Nanobody mutations against a Sutterellaceae 4Fe-4S ferredoxin

The target is a 4Fe-4S ferredoxin from Sutterellaceae: MAMSITEACIGCGVCLPECPNGAIDTDDSGRYFIRFGLCTECLTVHERPRCLSLCPIPQCIEPSQRRTETKEDLLRKVHRIAIHRAFRALDSAEGN

The starting nanobody, numbered sequentially along its chain, is: QVQLQESGGGLVQAGGSLRLSCAVSGSLSSNNLMGWYRQAPGKQREFVASIFSYGITFYRDSVKGRFTISRDNAKNTVYLQMNSLKPEDTAVYYCNAIPFLGYTTYNYNPYWGQGTQVTVSS

Computed backbone of the complex, before any changes:
Amino acid sequence: MAMSITEACIGCGVCLPECPNGAIDTDDSGRYFIRFGLCTECLTVHERPRCLSLCPIPQCIEPSQRRTETKEDLLRKVHRIAIHRAFRALDSAEGN
Amino acid sequence: QVQLQESGGGLVQAGGSLRLSCAVSGSLSSNNLMGWYRQAPGKQREFVASIFSYGITFYRDSVKGRFTISRDNAKNTVYLQMNSLKPEDTAVYYCNAIPFLGYTTYNYNPYWGQGTQVTVSS
Repeated sequence: MAMSITEACIGCGVCLPECPNGAIDTDDSGRYFIRFGLCTECLTVHERPRCLSLCPIPQCIEPSQRRTETKEDLLRKVHRIAIHRAFRALDSAEGN
Repeated sequence: QVQLQESGGGLVQAGGSLRLSCAVSGSLSSNNLMGWYRQAPGKQREFVASIFSYGITFYRDSVKGRFTISRDNAKNTVYLQMNSLKPEDTAVYYCNAIPFLGYTTYNYNPYWGQGTQVTVSS
């Protein structure tokens, strides 16, 4: 399951630069949220989700209730993100 | 600094086989993703196959069953065995490595090789 940000969030922003996938964003009202499609629970990078370890507010970061994701599902998500970003980096390097 | 060197390209008749190698010099993180992309003249570079450091593989649909990616961790080398080659497989093949670093939002910054030409004649 991807991580999610609850209403307990105080908006401190310390988690934003620490997400390896850039999954943490703000909505139009300035509220922090985690993009489900970009959250891999830090699989392949950290033992535990970095945002959960970093957040000073209890119960601010919790597993998402959108759907259960197996380790295989999370690995497919990692692979999809990695390919997309490798392809985008290539386009930039080739002098667009 | 990580450098990737491809080898094993060449000219082969349709139905033939080639084996590409990608040697890595320098250090990658222990968790990484290596793979092959290809670019035909006038087309964008496209994904071919990839392998995680722990062995799980992914393939472009059009090469499944014909191409096999593998790695030799002792030699720090990744291979692409290409069987049943078709003229549409003609391209420059690029090796790619993506380290999974734990401390930056740029975790997916890839390293690229310079490419090796594969030409499949009919």

All structures and binding changes here are a computational model's predictions, and none is measured.

Step 1 mutates the binder's L to I at position 33, in CDR1, where the leucine rests against target H79. Scoring the mutation suggests poorer predicted binding, and the starting sequence remains the working design. The variant has no reliable pose to inspect, but isoleucine branches closer to the backbone and may fit less well against the histidine.

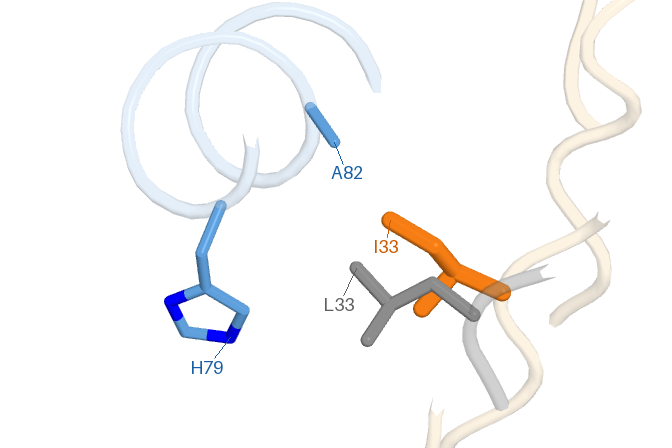
L to I at position 33 beside target H79 and A82, with the old side chain gray, the new one orange and target residues blue. Only one of the repeated predictions is pictured each time, with dashes for its possible hydrogen bonds; some don't hold up in repeat predictions, and the text doesn't count them.

Step 2 changes the same leucine, which contacts target H79, from L to K at position 33. The mutation is predicted to be unfavorable for binding and is set aside. The model again cannot place the binder with confidence. Burying a charge where a nonpolar side chain used to sit is a plausible cost.

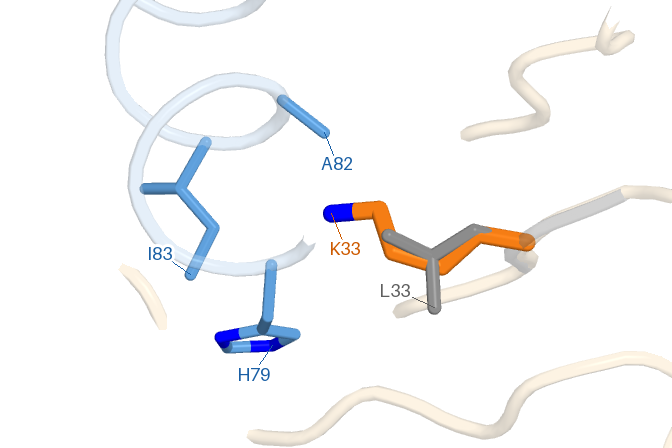
L to K at position 33, overlaid on the earlier design's pose, with target H79, A82 and I83.

Step 3 makes two CDR3 mutations, L to R at position 101 and T to Y at position 104. L101 only grazes target V45, and T104 only grazes target C19 and P20. Carrying both, the binder forms a stronger predicted interaction and becomes the working design. R101 merely brushes target P20 and V45, while Y104 lies against P20, N21 and G22. The broad ring covering this loop is the likelier source of the gain, though neither mutation is tried alone.

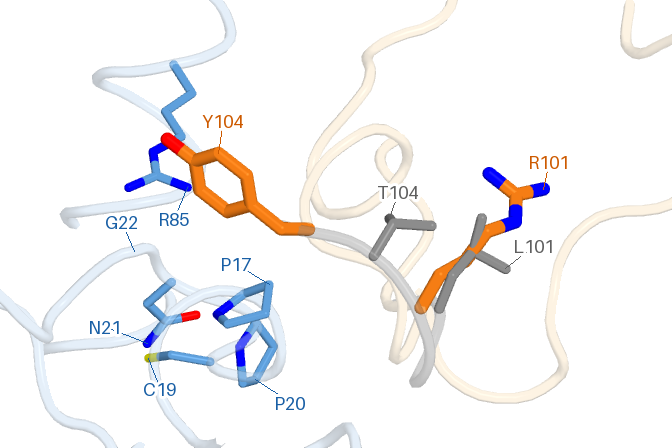
T to Y at position 104 and L to R at position 101, near target P20, N21 and G22.

Step 4 combines L to F at position 33 with G to N at position 102, in CDR3. L33 sits on target H79, and G102 lightly touches target E18, P20, V45 and H46. The variant is expected to bind far more weakly than the working design, so it is discarded. Its pose is uncertain. The ring may crowd H79, or the loop may need glycine's flexibility, and the two effects cannot be separated.

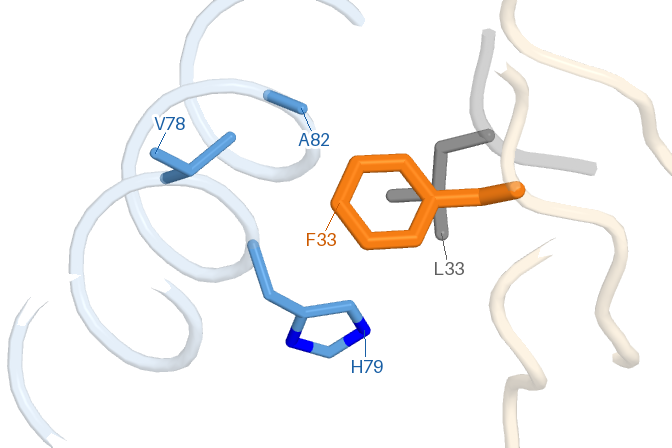
L to F at position 33, with target V78, H79 and A82.

Step 5 pairs F to R at position 52, in CDR2, with Y to A at position 108, in CDR3. F52 contacts target L75 and V78, while Y108 hydrogen-bonds to target N21 and lies against N21, I81, A82 and R85. The variant is a drop, with far worse predicted binding. No dependable pose emerges. Arginine brings charge to a nonpolar patch and alanine removes a ring bridging a target loop and helix, so either could be responsible.

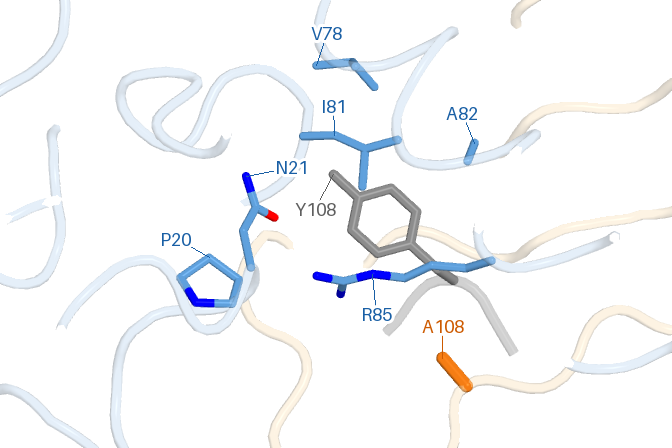
Y to A at position 108, overlaid on the earlier design's pose, with target N21, I81, A82 and R85.

Step 6 mutates N to L at position 107, in CDR3. The asparagine rests on target P20 and hydrogen-bonds to its backbone. Scoring suggests poorer predicted binding, and N107 stays. L107 only skims target R85, and binder Y104 loses its contact with target N21. Leucine's side chain cannot make the hydrogen bond, which probably helps hold CDR3 against this loop.

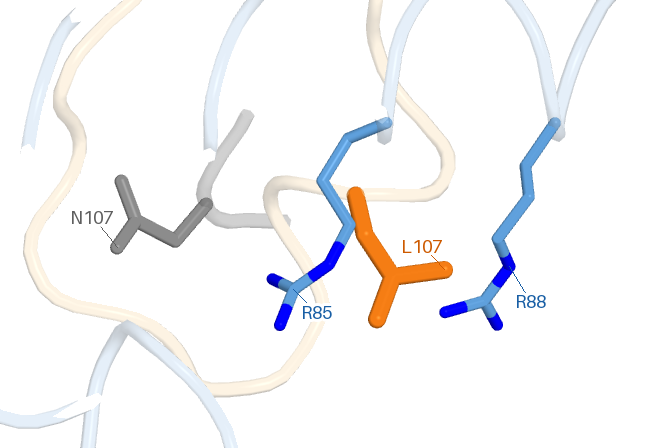
N to L at position 107, with the old binder overlaid on the new pose, near target R85 and R88.

Step 7 mutates Y to L at position 54, in CDR2, where the tyrosine leans on target L75. The mutation is predicted to be roughly neutral for binding and is not adopted. L54 makes no consistent contact with the target, which suggests that the tyrosine's contact adds little overall.

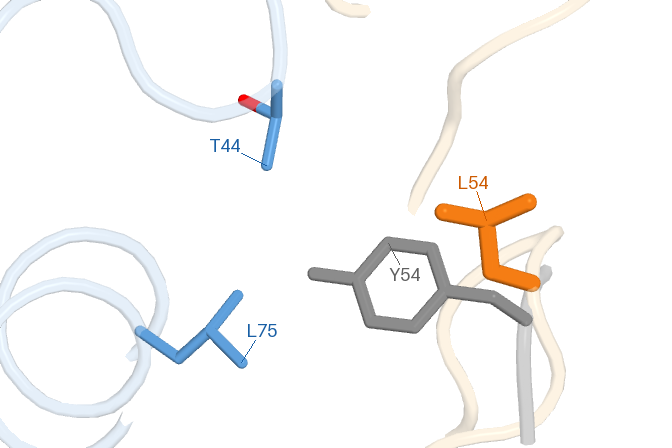
Y to L at position 54, with target T44 and L75.

Step 8 repeats L to I at position 33, next to target H79, now with R101 and Y104 present. Carrying it, the binder forms a far weaker predicted interaction than the working design, and L33 is retained. The pose is again unresolved. Leucine's particular shape seems to matter, since even its isomer fares poorly in both backgrounds.

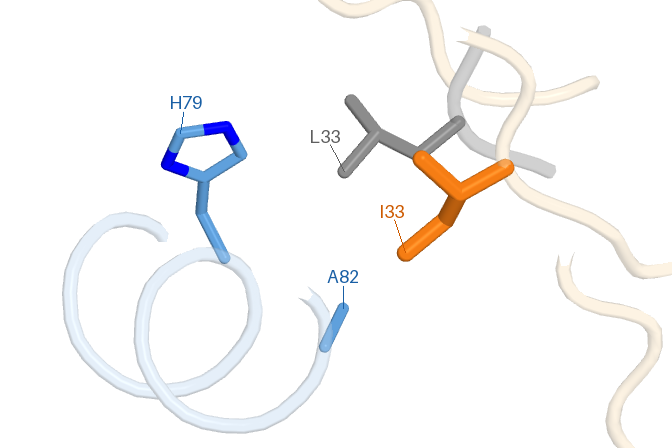
L to I at position 33, with target H79 and A82.

Step 9 mutates Y to F at position 54, the residue leaning on target L75. The variant is predicted to bind more strongly, and it becomes the working design. F54 keeps the L75 contact and also meets target T44. A ring without the hydroxyl may settle more easily between these residues, spanning a gap that leucine does not.

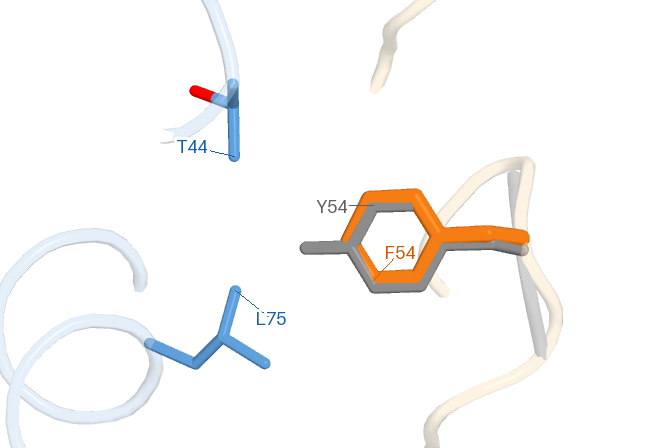
Y to F at position 54, with target T44 and L75.

Step 10 mutates F to N at position 100, in CDR3, where the ring packs against target T44 and V78. This variant is a drop, as its predicted binding is worse. N100 hydrogen-bonds to the T44 backbone, but the V78 contact goes, and binder Y108 no longer packs against target I81. The new bond apparently does not repay the lost nonpolar contact.

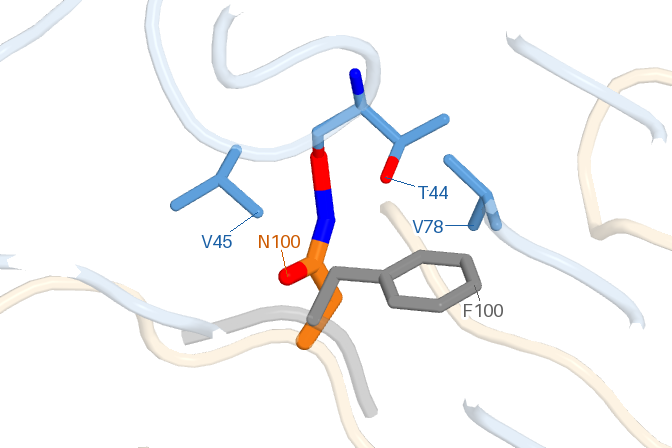
F to N at position 100, with target T44, V45 and V78.

Step 11 combines F to L at position 58, in CDR2, with F to Y at position 100. F58 lies against target R76 and H79, and F100 against target T44 and V78. Scoring the pair suggests far poorer predicted binding, so neither is kept. The model finds no convincing pose. Position 58 may need a ring, or position 100 may have no room for a hydroxyl, but the pair does not show which.

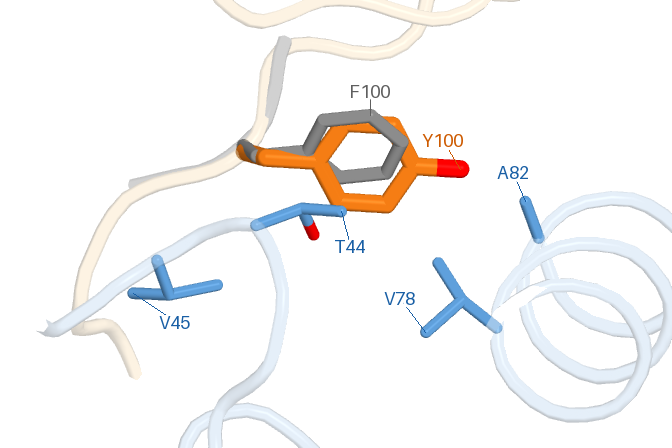
F to Y at position 100, with target T44, V45, V78 and A82.

Step 12 mutates I to L at position 56, in CDR2, where the isoleucine just reaches target L75. The mutation is about neutral for predicted binding, and I56 stays. L56 rests more fully on L75, but binder F54 loses its contact with target T44, so the two changes may cancel.

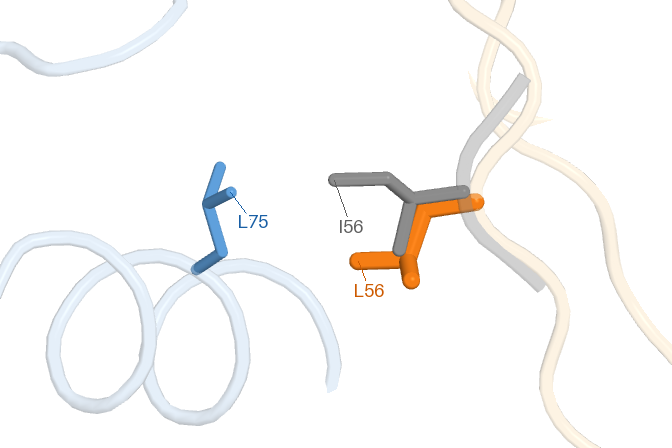
I to L at position 56, with target L75.

Step 13 mutates S to T at position 50, in CDR2, whose hydroxyl hydrogen-bonds to target H79. Carrying it, the binder forms a predicted interaction that about matches that of the working design, which keeps S50. T50 makes the same bond, and its extra methyl group seems to be tolerated without helping.

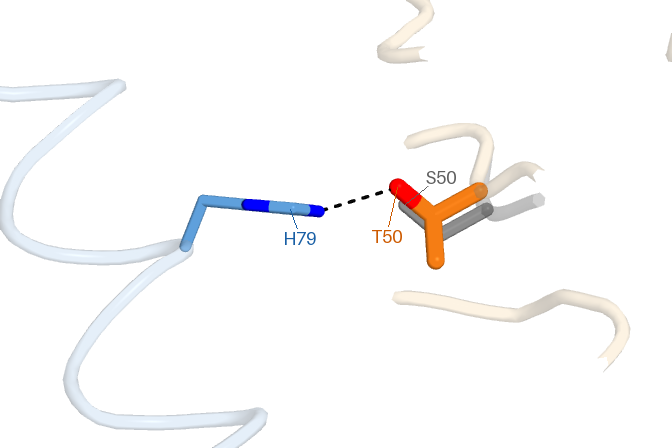
S to T at position 50, with target H79.

Step 14 mutates N to L at position 31, in CDR1, where the asparagine hydrogen-bonds to the backbone of target T44. The variant is expected to bind more weakly and is not carried forward. L31 only grazes T44, and binder Y108 loses its packing against target I81. As at position 107, an exposed stretch of target backbone seems to need a polar partner.

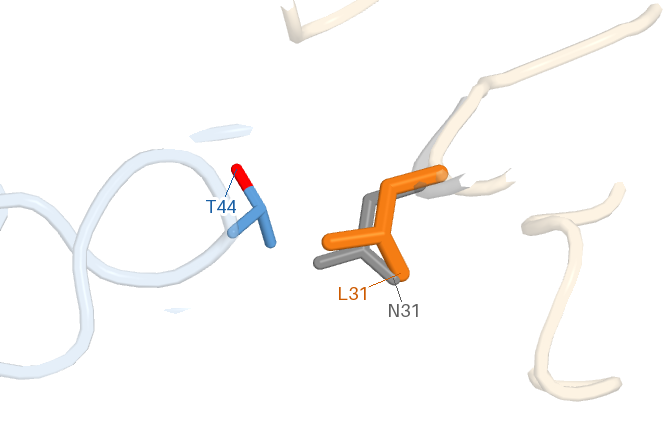
N to L at position 31, with target T44.

Step 15 mutates N to L at position 96, at the base of CDR3, where the asparagine makes only slight contact with target A86. The variant is a keeper, with better predicted binding, and becomes the working design. L96 packs against A86. In the binder's framework, Y37 now meets target L90, and R45 forms salt bridges with target D91 and E94. Leucine probably suits this nonpolar helix face better than an amide does, and may let the framework settle closer.

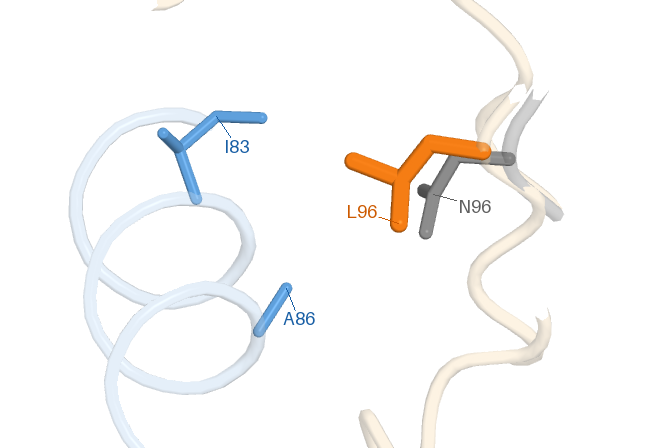
N to L at position 96, with target I83 and A86.

Step 16 mutates F to W at position 58, the ring lying against target R76 and H79. Scoring suggests essentially unchanged predicted binding, so F58 stays. W58 contacts the same residues, and its larger ring appears to find nothing more to cover.

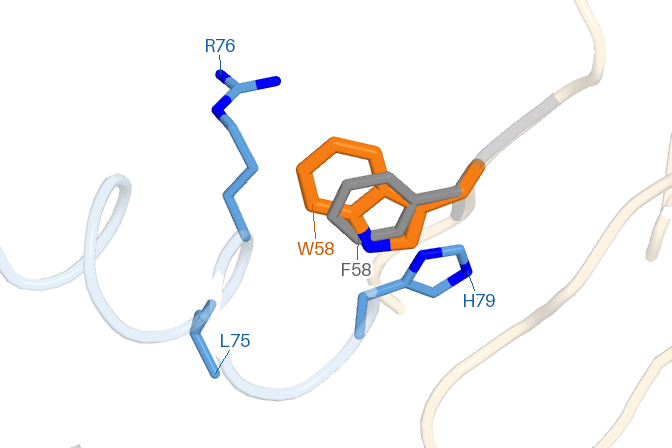
F to W at position 58, with target L75, R76 and H79.

The best design carries F54, L96, R101 and Y104. It is predicted to bind far better than the starting nanobody, with moderate confidence in the modelled interface.

Its sequence is: QVQLQESGGGLVQAGGSLRLSCAVSGSLSSNNLMGWYRQAPGKQREFVASIFSFGITFYRDSVKGRFTISRDNAKNTVYLQMNSLKPEDTAVYYCLAIPFRGYYTYNYNPYWGQGTQVTVSS

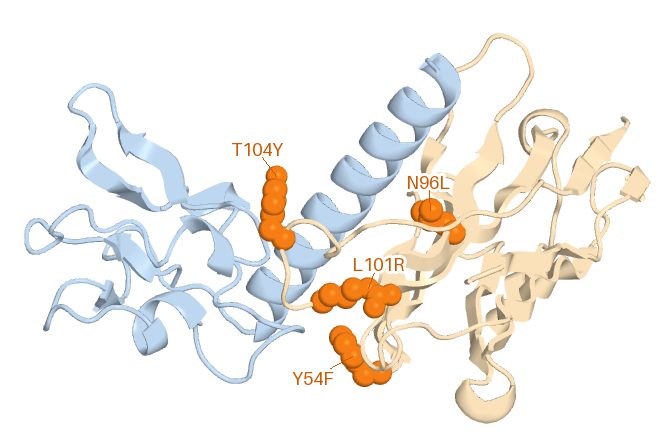
The whole final complex, with the target pale blue, the binder pale orange and side chains that differ from the start as orange spheres.

The predictions favor a binder that covers the target's helical surface from L75 to E94 with mostly nonpolar side chains. Around target H79, they favor leucine at binder position 33, a small hydroxyl residue at 50 and either F or W at 58, with F47 and F52 alongside. Phenylalanine does best of the residues tried at binder positions 54 and 100, bridging target T44 to L75 and V78 respectively. Farther along, binder L96 and I98 cover target A86, Y37 and W112 meet target L90, and R45 pairs with target D91 and E94.

At the target's loops, the predictions favor hydrogen bonding from binder N31 and N107 to the T44 and P20 backbone. The binder's Y104 and Y108 lie against target N21, though their separate contributions are untested. The changes to avoid are leucine in place of either asparagine, isoleucine or lysine at position 33, and asparagine at position 100. The pairs F33 with N102, R52 with A108, and L58 with Y100 are also strongly disfavored, without the loss being traceable to either member.